Engineer: The target is an AraC family transcriptional regulator from Chitinophaga, possibly a single domain of it: MKIIKHTFEAAIPTVYVEAASFPEGIRPAFDELCGGLKMQGRTLYGVTERMNGKWVYRACATDLGDNPQLPRYNIPAGKYLAYVLPDWEKHMPMIGQYFEWLLEHPDAKADTIALEYYKTMDEVWLMVQHK

The starting binder is a nanobody, numbered sequentially rather than by an antibody scheme: QVQLQESGGGLVQAGGSLRLSCAASGRTFYVAAMGWFRQAPGKEREFVATIKLARGTTYYTDSVKGRFTISRDNAKNTVYLQMNSLKPDDTAVYYCAAKHFLRTNYRDPNDVDYWGQGTQVTVSS

Predicted complex (target, then binder):
């Protein structure tokens, strides 16, 4: 499997719905997010992190400055390690193992987020922050 | 949710062997490690062994090193614990455990995301 490096030059502002549970609440969170927004011009992201001993997942979409009544989250700028996965639905059953492989990389940041970047309808990038 | 089904427990004489199996089913998407904990009567649940599913890296508690072997079959979503040279002190309920990814302590029962129902292992003297 091939890991690449990718840099976000600036933080990515998003609006989000927090999943009610992990991982069962992820699909409903995206359904709620997408049902409440005009999606043209937005990119979807999934952000996993551990906060206060709990797993937190945010279903995120690009913030277009149109002030939806949703909370905001900025995806951190900087360098990331990534797997690029075409046909992402085929890879869903293995997503935790792909992230674990990224986290074992010596350049992975210890307190990283885990980012799902839905680059296109078919392609996801699984990303963790570089040191 | 993830369901964990253990099998293979039972009664065995000291010096004998048992092989435990744990099959994972359900939404295993974010599961990255599986393992075994055990709980003897009157004691706290303790770490036995863990295997990381992507690369097969293993960890053991000191008292079982050289006697127990954890392995995986990713095609079947199953992990195994081969227990050799069993001692009466190994008598316990053995619980399968599964854990989501992110760097956390694989030895800590409070960081386990899913537990099996447990299977009894009894080692007679």
């Amino acid at each position: 499997m091939k890991i690449i490096k990718h840099t976000f030059e600036a933080a990515i502002p998003t609006v989000y719905v927090e999943a009610a549970s992990f991982p069962e609440g992820i699909r409903p969170a995206f359904d709620e997010l997408c049902g409440g927004l005009k999606m043209q011009g937005r990119t979807l992201y999934g952000v996993t992190e551990r906060m206060n001993g709990k797993w937190v997942y945010r279903a995120c979409a690009t913030d277009l400055g149109d002030n939806p009544q949703l909370p905001r989250y900025n995806i951190p700028a900087g360098k990331y390690l990534a797997y690029v996965l075409p046909d992402w639905e085929k890879h869903m059953p293995m997503i935790g193992q792909y992230f674990e492989w990224l986290l074992e990389h010596p350049d992975a940041k210890a307190d990283t987020i885990a980012l799902e970047y839905y680059k296109t309808m078919d392609e996801v990038w699984l990303m963790v922050q570089h040191k | 949710q993830v369901q964990l089904q253990e099998s293979g427990g039972g009664l065995v004489q000291a010096g004998g062997s048992l092989r435990l199996s744990c099959a994972a089913s359900g939404r295993t998407f974010y599961v990255a490690a599986m393992g075994w904990f055990r709980q003897a009567p009157g004691k706290e649940r303790e770490f036995v062994a863990t295997i990381k599913l992507a690369r097969g890296t293993t960890y053991y508690t000191d008292s079982v090193k050289g006697r127990f072997t954890i392995s995986r079959d990713n095609a079947k979503n199953t992990v195994y614990l081969q227990m050799n040279s069993l001692k009466p002190d190994d008598t316990a309920v053995y619980y399968c455990a599964a854990k989501h990814f992110l760097r956390t302590n694989y030895r800590d029962p409070n960081d386990v995301d899913y537990w099996g129902q447990g299977t009894q292992v009894t080692v007679s003297s």

Where does it sit?

Analyst: Its three binding loops, CDR1 to CDR3, cover the target's helix from Ile95 to Glu104, a loop around Phe22, and strands carrying Arg50, Trp55 and Glu116. All structures and outcomes here are computed, not measured.

Engineer: The starting design is our reference until a step improves on it. In CDR1, Tyr30 lies against target Phe22, Pro23, Ile26 and Ile95 and hydrogen-bonds to Glu116. What does Y30T do to binding?

Analyst: It weakens predicted binding, and no reliable pose emerges. Threonine is probably too short to fill that hydrophobic patch or reach the glutamate.

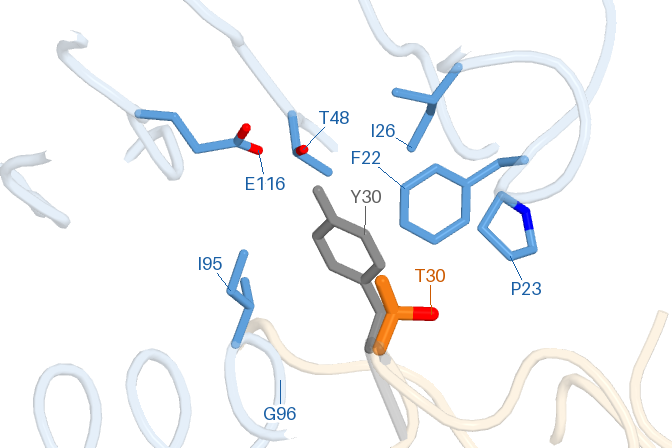
Y30T near target Phe22, Ile95 and Glu116, with the old side chain gray, the new one orange and target residues blue. In every panel, a dashed line is a polar contact in that particular model; the text goes by what most predictions agree on, which may be fewer bonds.

Engineer: Ala32, also in CDR1, rests against target Glu100. Is the effect of A32L on affinity positive, negative, or null?

Analyst: Negative, by prediction. The binder's placement becomes uncertain; leucine may be too bulky this close to the helix.

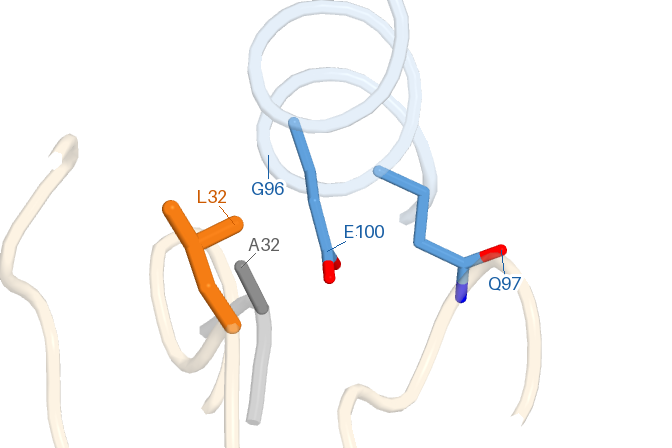
A32L beside target Gly96, Gln97 and Glu100.

Engineer: In CDR2, Lys52 forms salt bridges with target Glu100 and Glu104, and Ala54 touches target Gln97. Is the binder improved by K52N with A54H?

Analyst: It appears not; modelled binding worsens, with no dependable pose. Neutral asparagine cannot keep the salt bridges, though the larger histidine could also be responsible.

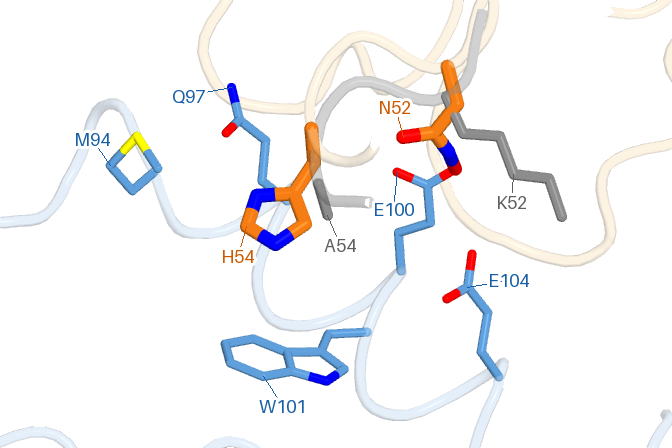
K52N and A54H with target Gln97, Glu100 and Glu104.

Engineer: CDR2's Arg55 meets target Trp101 and pairs with Glu104. In CDR3, Phe101 nestles among target Thr48, Gly96, Phe99, Leu103 and Ala114, while Tyr106 hydrogen-bonds to target Glu100. Could R55K, F101L and Y106L together cost some grip?

Analyst: Yes, the predicted grip loosens, and the pose is unresolved. Losing two aromatic rings and a hydrogen bond is a plausible cause, but no single mutation can be blamed.

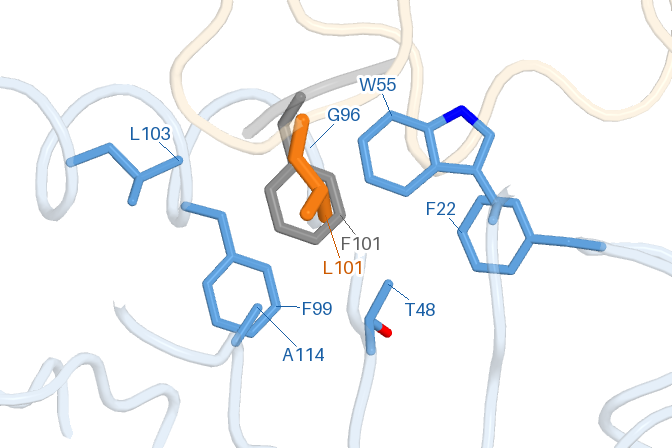
F101L among target Thr48, Phe99, Leu103 and Ala114.

Engineer: In CDR1, Arg27 touches target Glu24. Binder Phe29 lies on target Met92 and Pro93, with backbone hydrogen bonds to Ile95 and Gly96. Assess whether R27P with F29Y damages binding.

Analyst: It doesn't; predicted binding improves greatly, and this becomes the reference. Pro27 touches target Pro23 as well as Glu24, while Tyr29 keeps the phenylalanine's contacts. Proline may stiffen the loop in a useful shape, although either mutation could supply the gain.

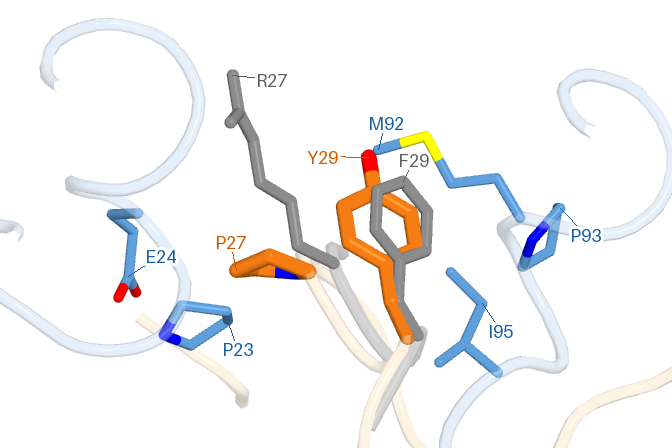
R27P and F29Y with target Pro23, Glu24, Met92 and Pro93.

Engineer: Thr104 in CDR3 only grazes target Glu100. What does T104P do?

Analyst: It strengthens computed binding and joins the reference. Pro104 makes no lasting target contact, so contacts don't explain the gain. It may restrain CDR3.

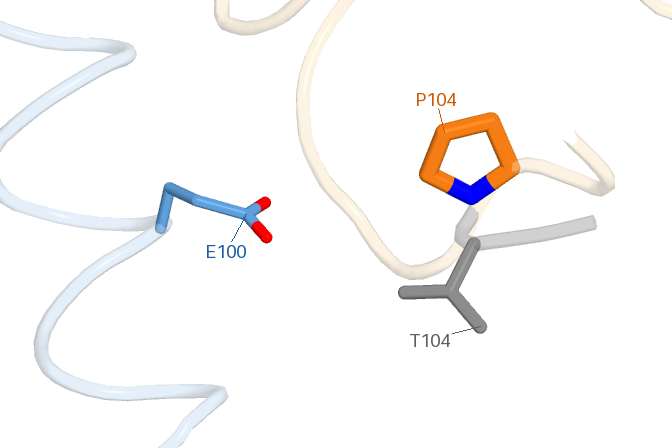
T104P near target Glu100.

Engineer: Binder Tyr29 lies on target Met92 and Pro93. CDR3's His100 touches target Phe22 and hydrogen-bonds to Trp55, and its neighbour Phe101 contacts target Thr48, Gly96, Phe99 and Ala114. Is the combined effect of Y29F, H100F and F101P positive, negative, or null?

Analyst: Strongly negative in the prediction. Phe29 keeps its backbone bonds, and Phe100 still packs but lacks the hydrogen bond. Pro101 reaches only target Gly96 and Phe99. Despite some added packing nearby, binder Asp111 loses its salt bridge to target Arg50, which now has binder Arg103's like charge close by. Poorer filling at 101 and this charge mismatch may both contribute.

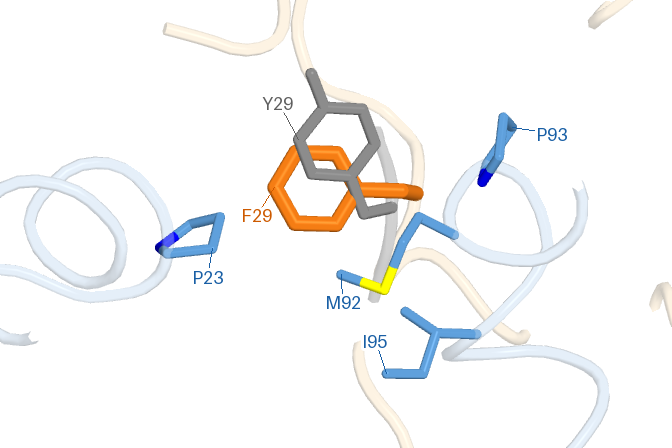
Y29F with target Pro23, Met92, Pro93 and Ile95.

Engineer: So the reference keeps His100 bonded to target Trp55, and Asp111 paired with target Arg50. Could H100Y with D111E cost some grip?

Analyst: Yes, the modelled grip loosens sharply. Tyr100 still touches target Phe22 and Trp55 without the hydrogen bond, and Glu111 hardly meets Arg50, although binder Phe101 gains contact with target Leu103. The salt bridge may depend on side-chain length as well as charge, but the two mutations aren't separated.

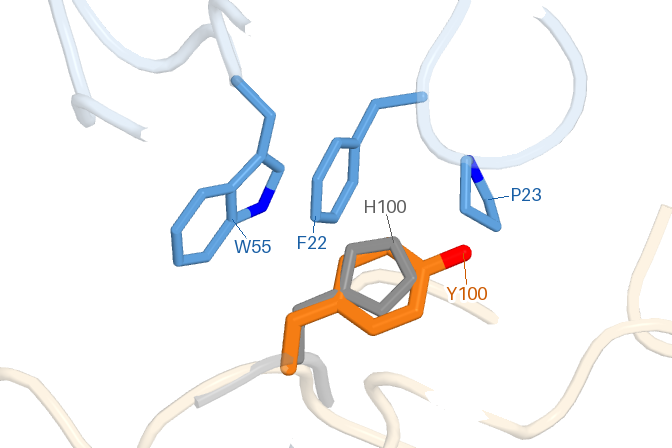
H100Y beside target Phe22, Pro23 and Trp55.

Engineer: Binder Thr28 brushes target Pro93, Phe101 sits between the target's helix and strands, and Arg103 touches target Leu103 and Ala110. Is the binder improved by T28D, F101S and R103L?

Analyst: It appears not; predicted binding is far worse, with no trustworthy pose. Small, polar serine in a largely hydrophobic pocket is a likely cause, though the other mutations may contribute.

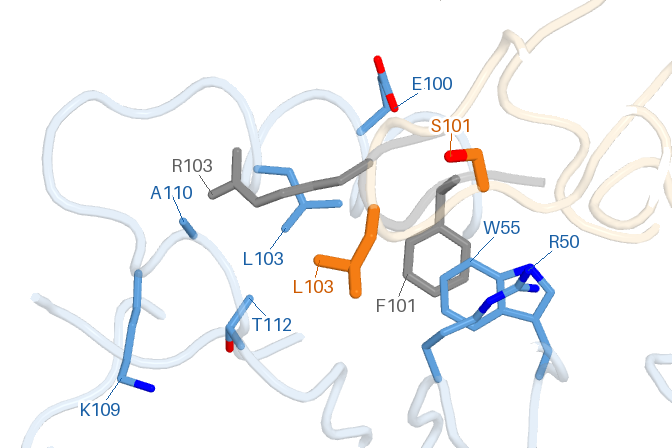
F101S and R103L with target Trp55, Leu103 and Ala110.

Engineer: Binder Ala32 still rests against target Glu100. Could A32S loosen the grip?

Analyst: Yes, it is expected to loosen. Serine keeps the contact and adds a hydrogen bond to Glu100, so the contacts don't account for the decline.

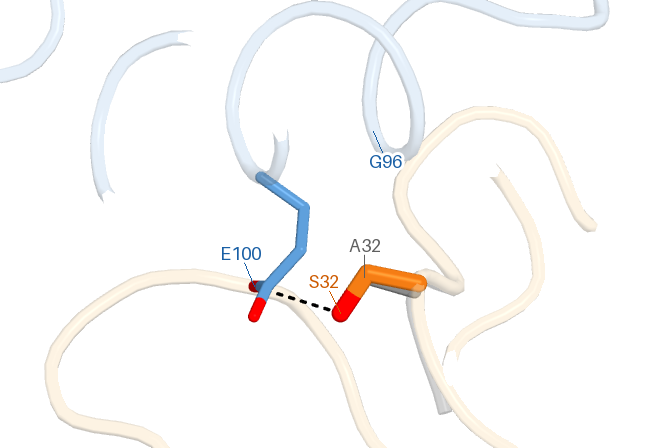
A32S beside target Gly96 and Glu100.

Engineer: Binder Tyr30 retains its hydrophobic neighbours and its bond to target Glu116. Assess whether Y30I damages binding.

Analyst: It does; computed binding suffers badly, and the pose is uncertain. Both threonine and isoleucine fall short here, suggesting that the site needs tyrosine's ring, its hydroxyl, or both.

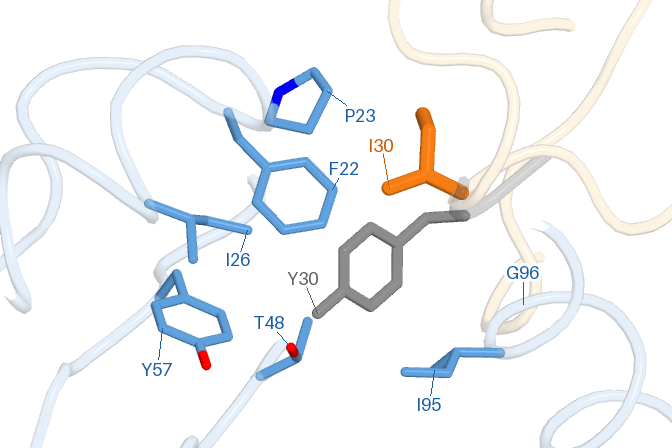
Y30I among target Phe22, Pro23, Ile26 and Ile95.

Engineer: Binder Pro27 touches target Pro23 and Glu24, Lys52 bridges target Glu100 and Glu104, and Asp111 pairs with target Arg50. What do P27I, K52S and D111E do together?

Analyst: They greatly weaken predicted binding, leaving no clear placement. Serine removes a charge facing two glutamates, but a looser CDR1 or the longer acid could matter too.

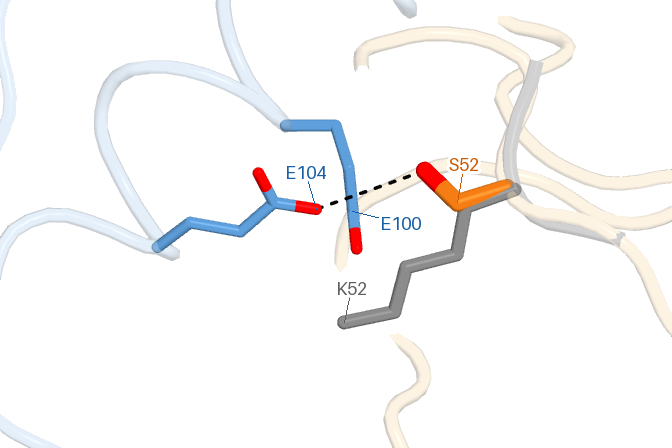
K52S with target Glu100 and Glu104.

Engineer: Binder Ala32 touches target Glu100, CDR3's Lys99 has no stable target contact, and Arg103 lies on target Leu103 and Ala110. Is the effect of A32S, K99F and R103I positive, negative, or null?

Analyst: Positive, as modelled, and all three enter the reference. Ile103 lies against target Arg50 and Trp55, Ser32 touches Glu100, and binder Phe99 still has no steady partner. Binder Phe101 gains target Trp55 but loses Gly96, Leu102 gains target Ala114, and Pro27 loses target Pro23. Since A32S alone hurts, the benefit probably comes from the other mutations or the combination, perhaps by resettling CDR3.

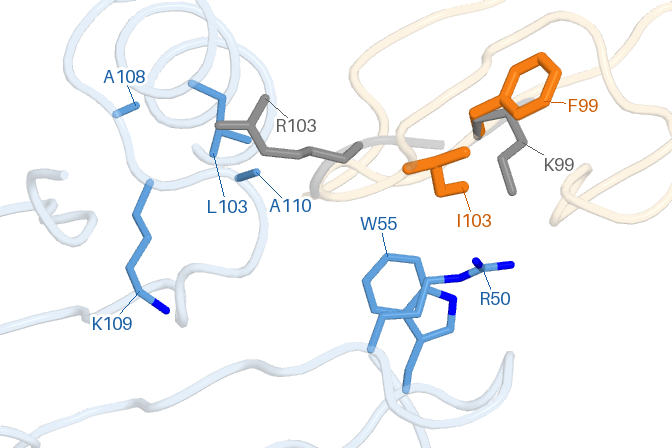
R103I and K99F with target Arg50, Trp55, Leu103 and Ala110.

Engineer: With Ile103 now against target Arg50 and Trp55, is the binder improved by I103E?

Analyst: It appears not; predicted binding worsens. Glu103 scarcely reaches Arg50 despite their opposite charges, and the Trp55 contact disappears. Nonpolar packing seems more useful here.

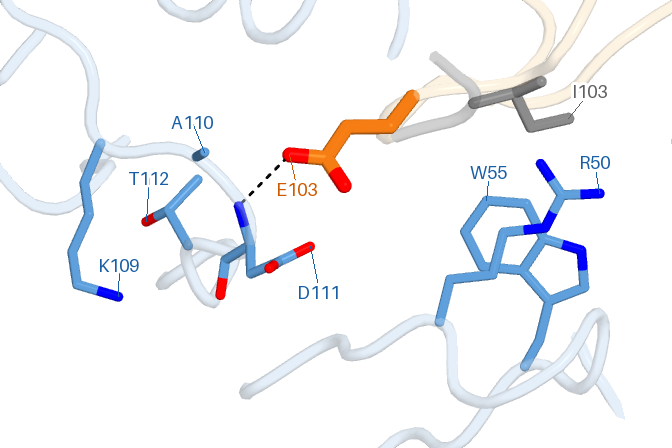
I103E near target Arg50 and Trp55.

Engineer: Binder Lys52 pairs with target Glu100 and Glu104, while Arg55 pairs with target Glu104 and leans on Trp101. Assess whether K52Y with R55A damages binding.

Analyst: It does; modelled binding suffers severely, with no convincing pose. Removing both positive charges probably deprives CDR2 of its hold on the helix's acidic face.

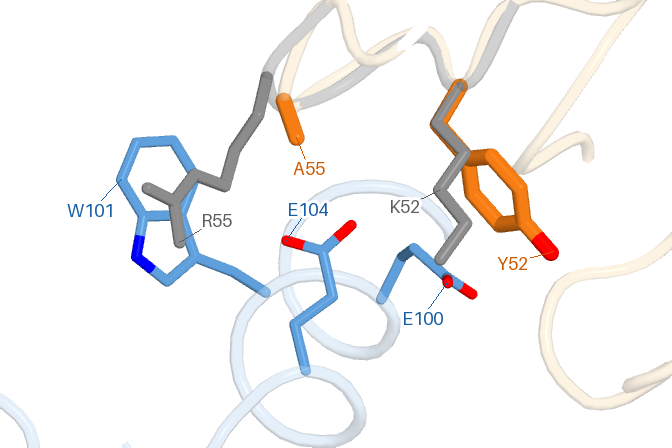
K52Y and R55A, laid onto the earlier design's pose, with target Glu100, Trp101 and Glu104.

Engineer: Which design is best overall?

Analyst: The one carrying R27P, F29Y, A32S, K99F, R103I and T104P. Its interface is confidently modelled, and it is predicted to bind far better than the start: QVQLQESGGGLVQAGGSLRLSCAASGPTYYVSAMGWFRQAPGKEREFVATIKLARGTTYYTDSVKGRFTISRDNAKNTVYLQMNSLKPDDTAVYYCAAFHFLIPNYRDPNDVDYWGQGTQVTVSS

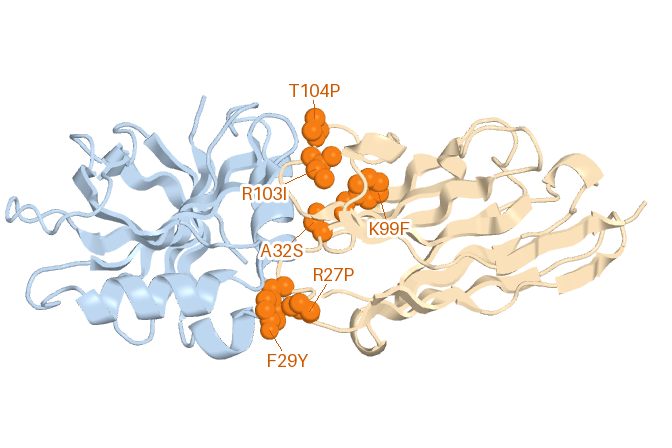
The final complex, with the target pale blue, the binder pale orange and side chains that differ from the start as orange spheres.

Engineer: What does this target want from a binder?

Analyst: In CDR1, the predictions favor Tyr30 reaching across the hydrophobic patch to target Glu116, and an aromatic residue at 29 whose backbone bonds to target Ile95 and Gly96. They favor a small residue at 32, and positive Lys52 and Arg55 facing the target's helical glutamates.

In CDR3, they favor His100 beside target Trp55, Phe101 between helix and strands, nonpolar Ile103, and the short acid Asp111 against target Arg50. Proline suits binder position 104 and possibly 27.

They disfavor replacing Tyr30 with a smaller residue, adding bulk at 32 or putting an acid at 103. Shrinking Phe101, lengthening Asp111 and stripping CDR2's charges also look costly, though that evidence comes only from combined mutations.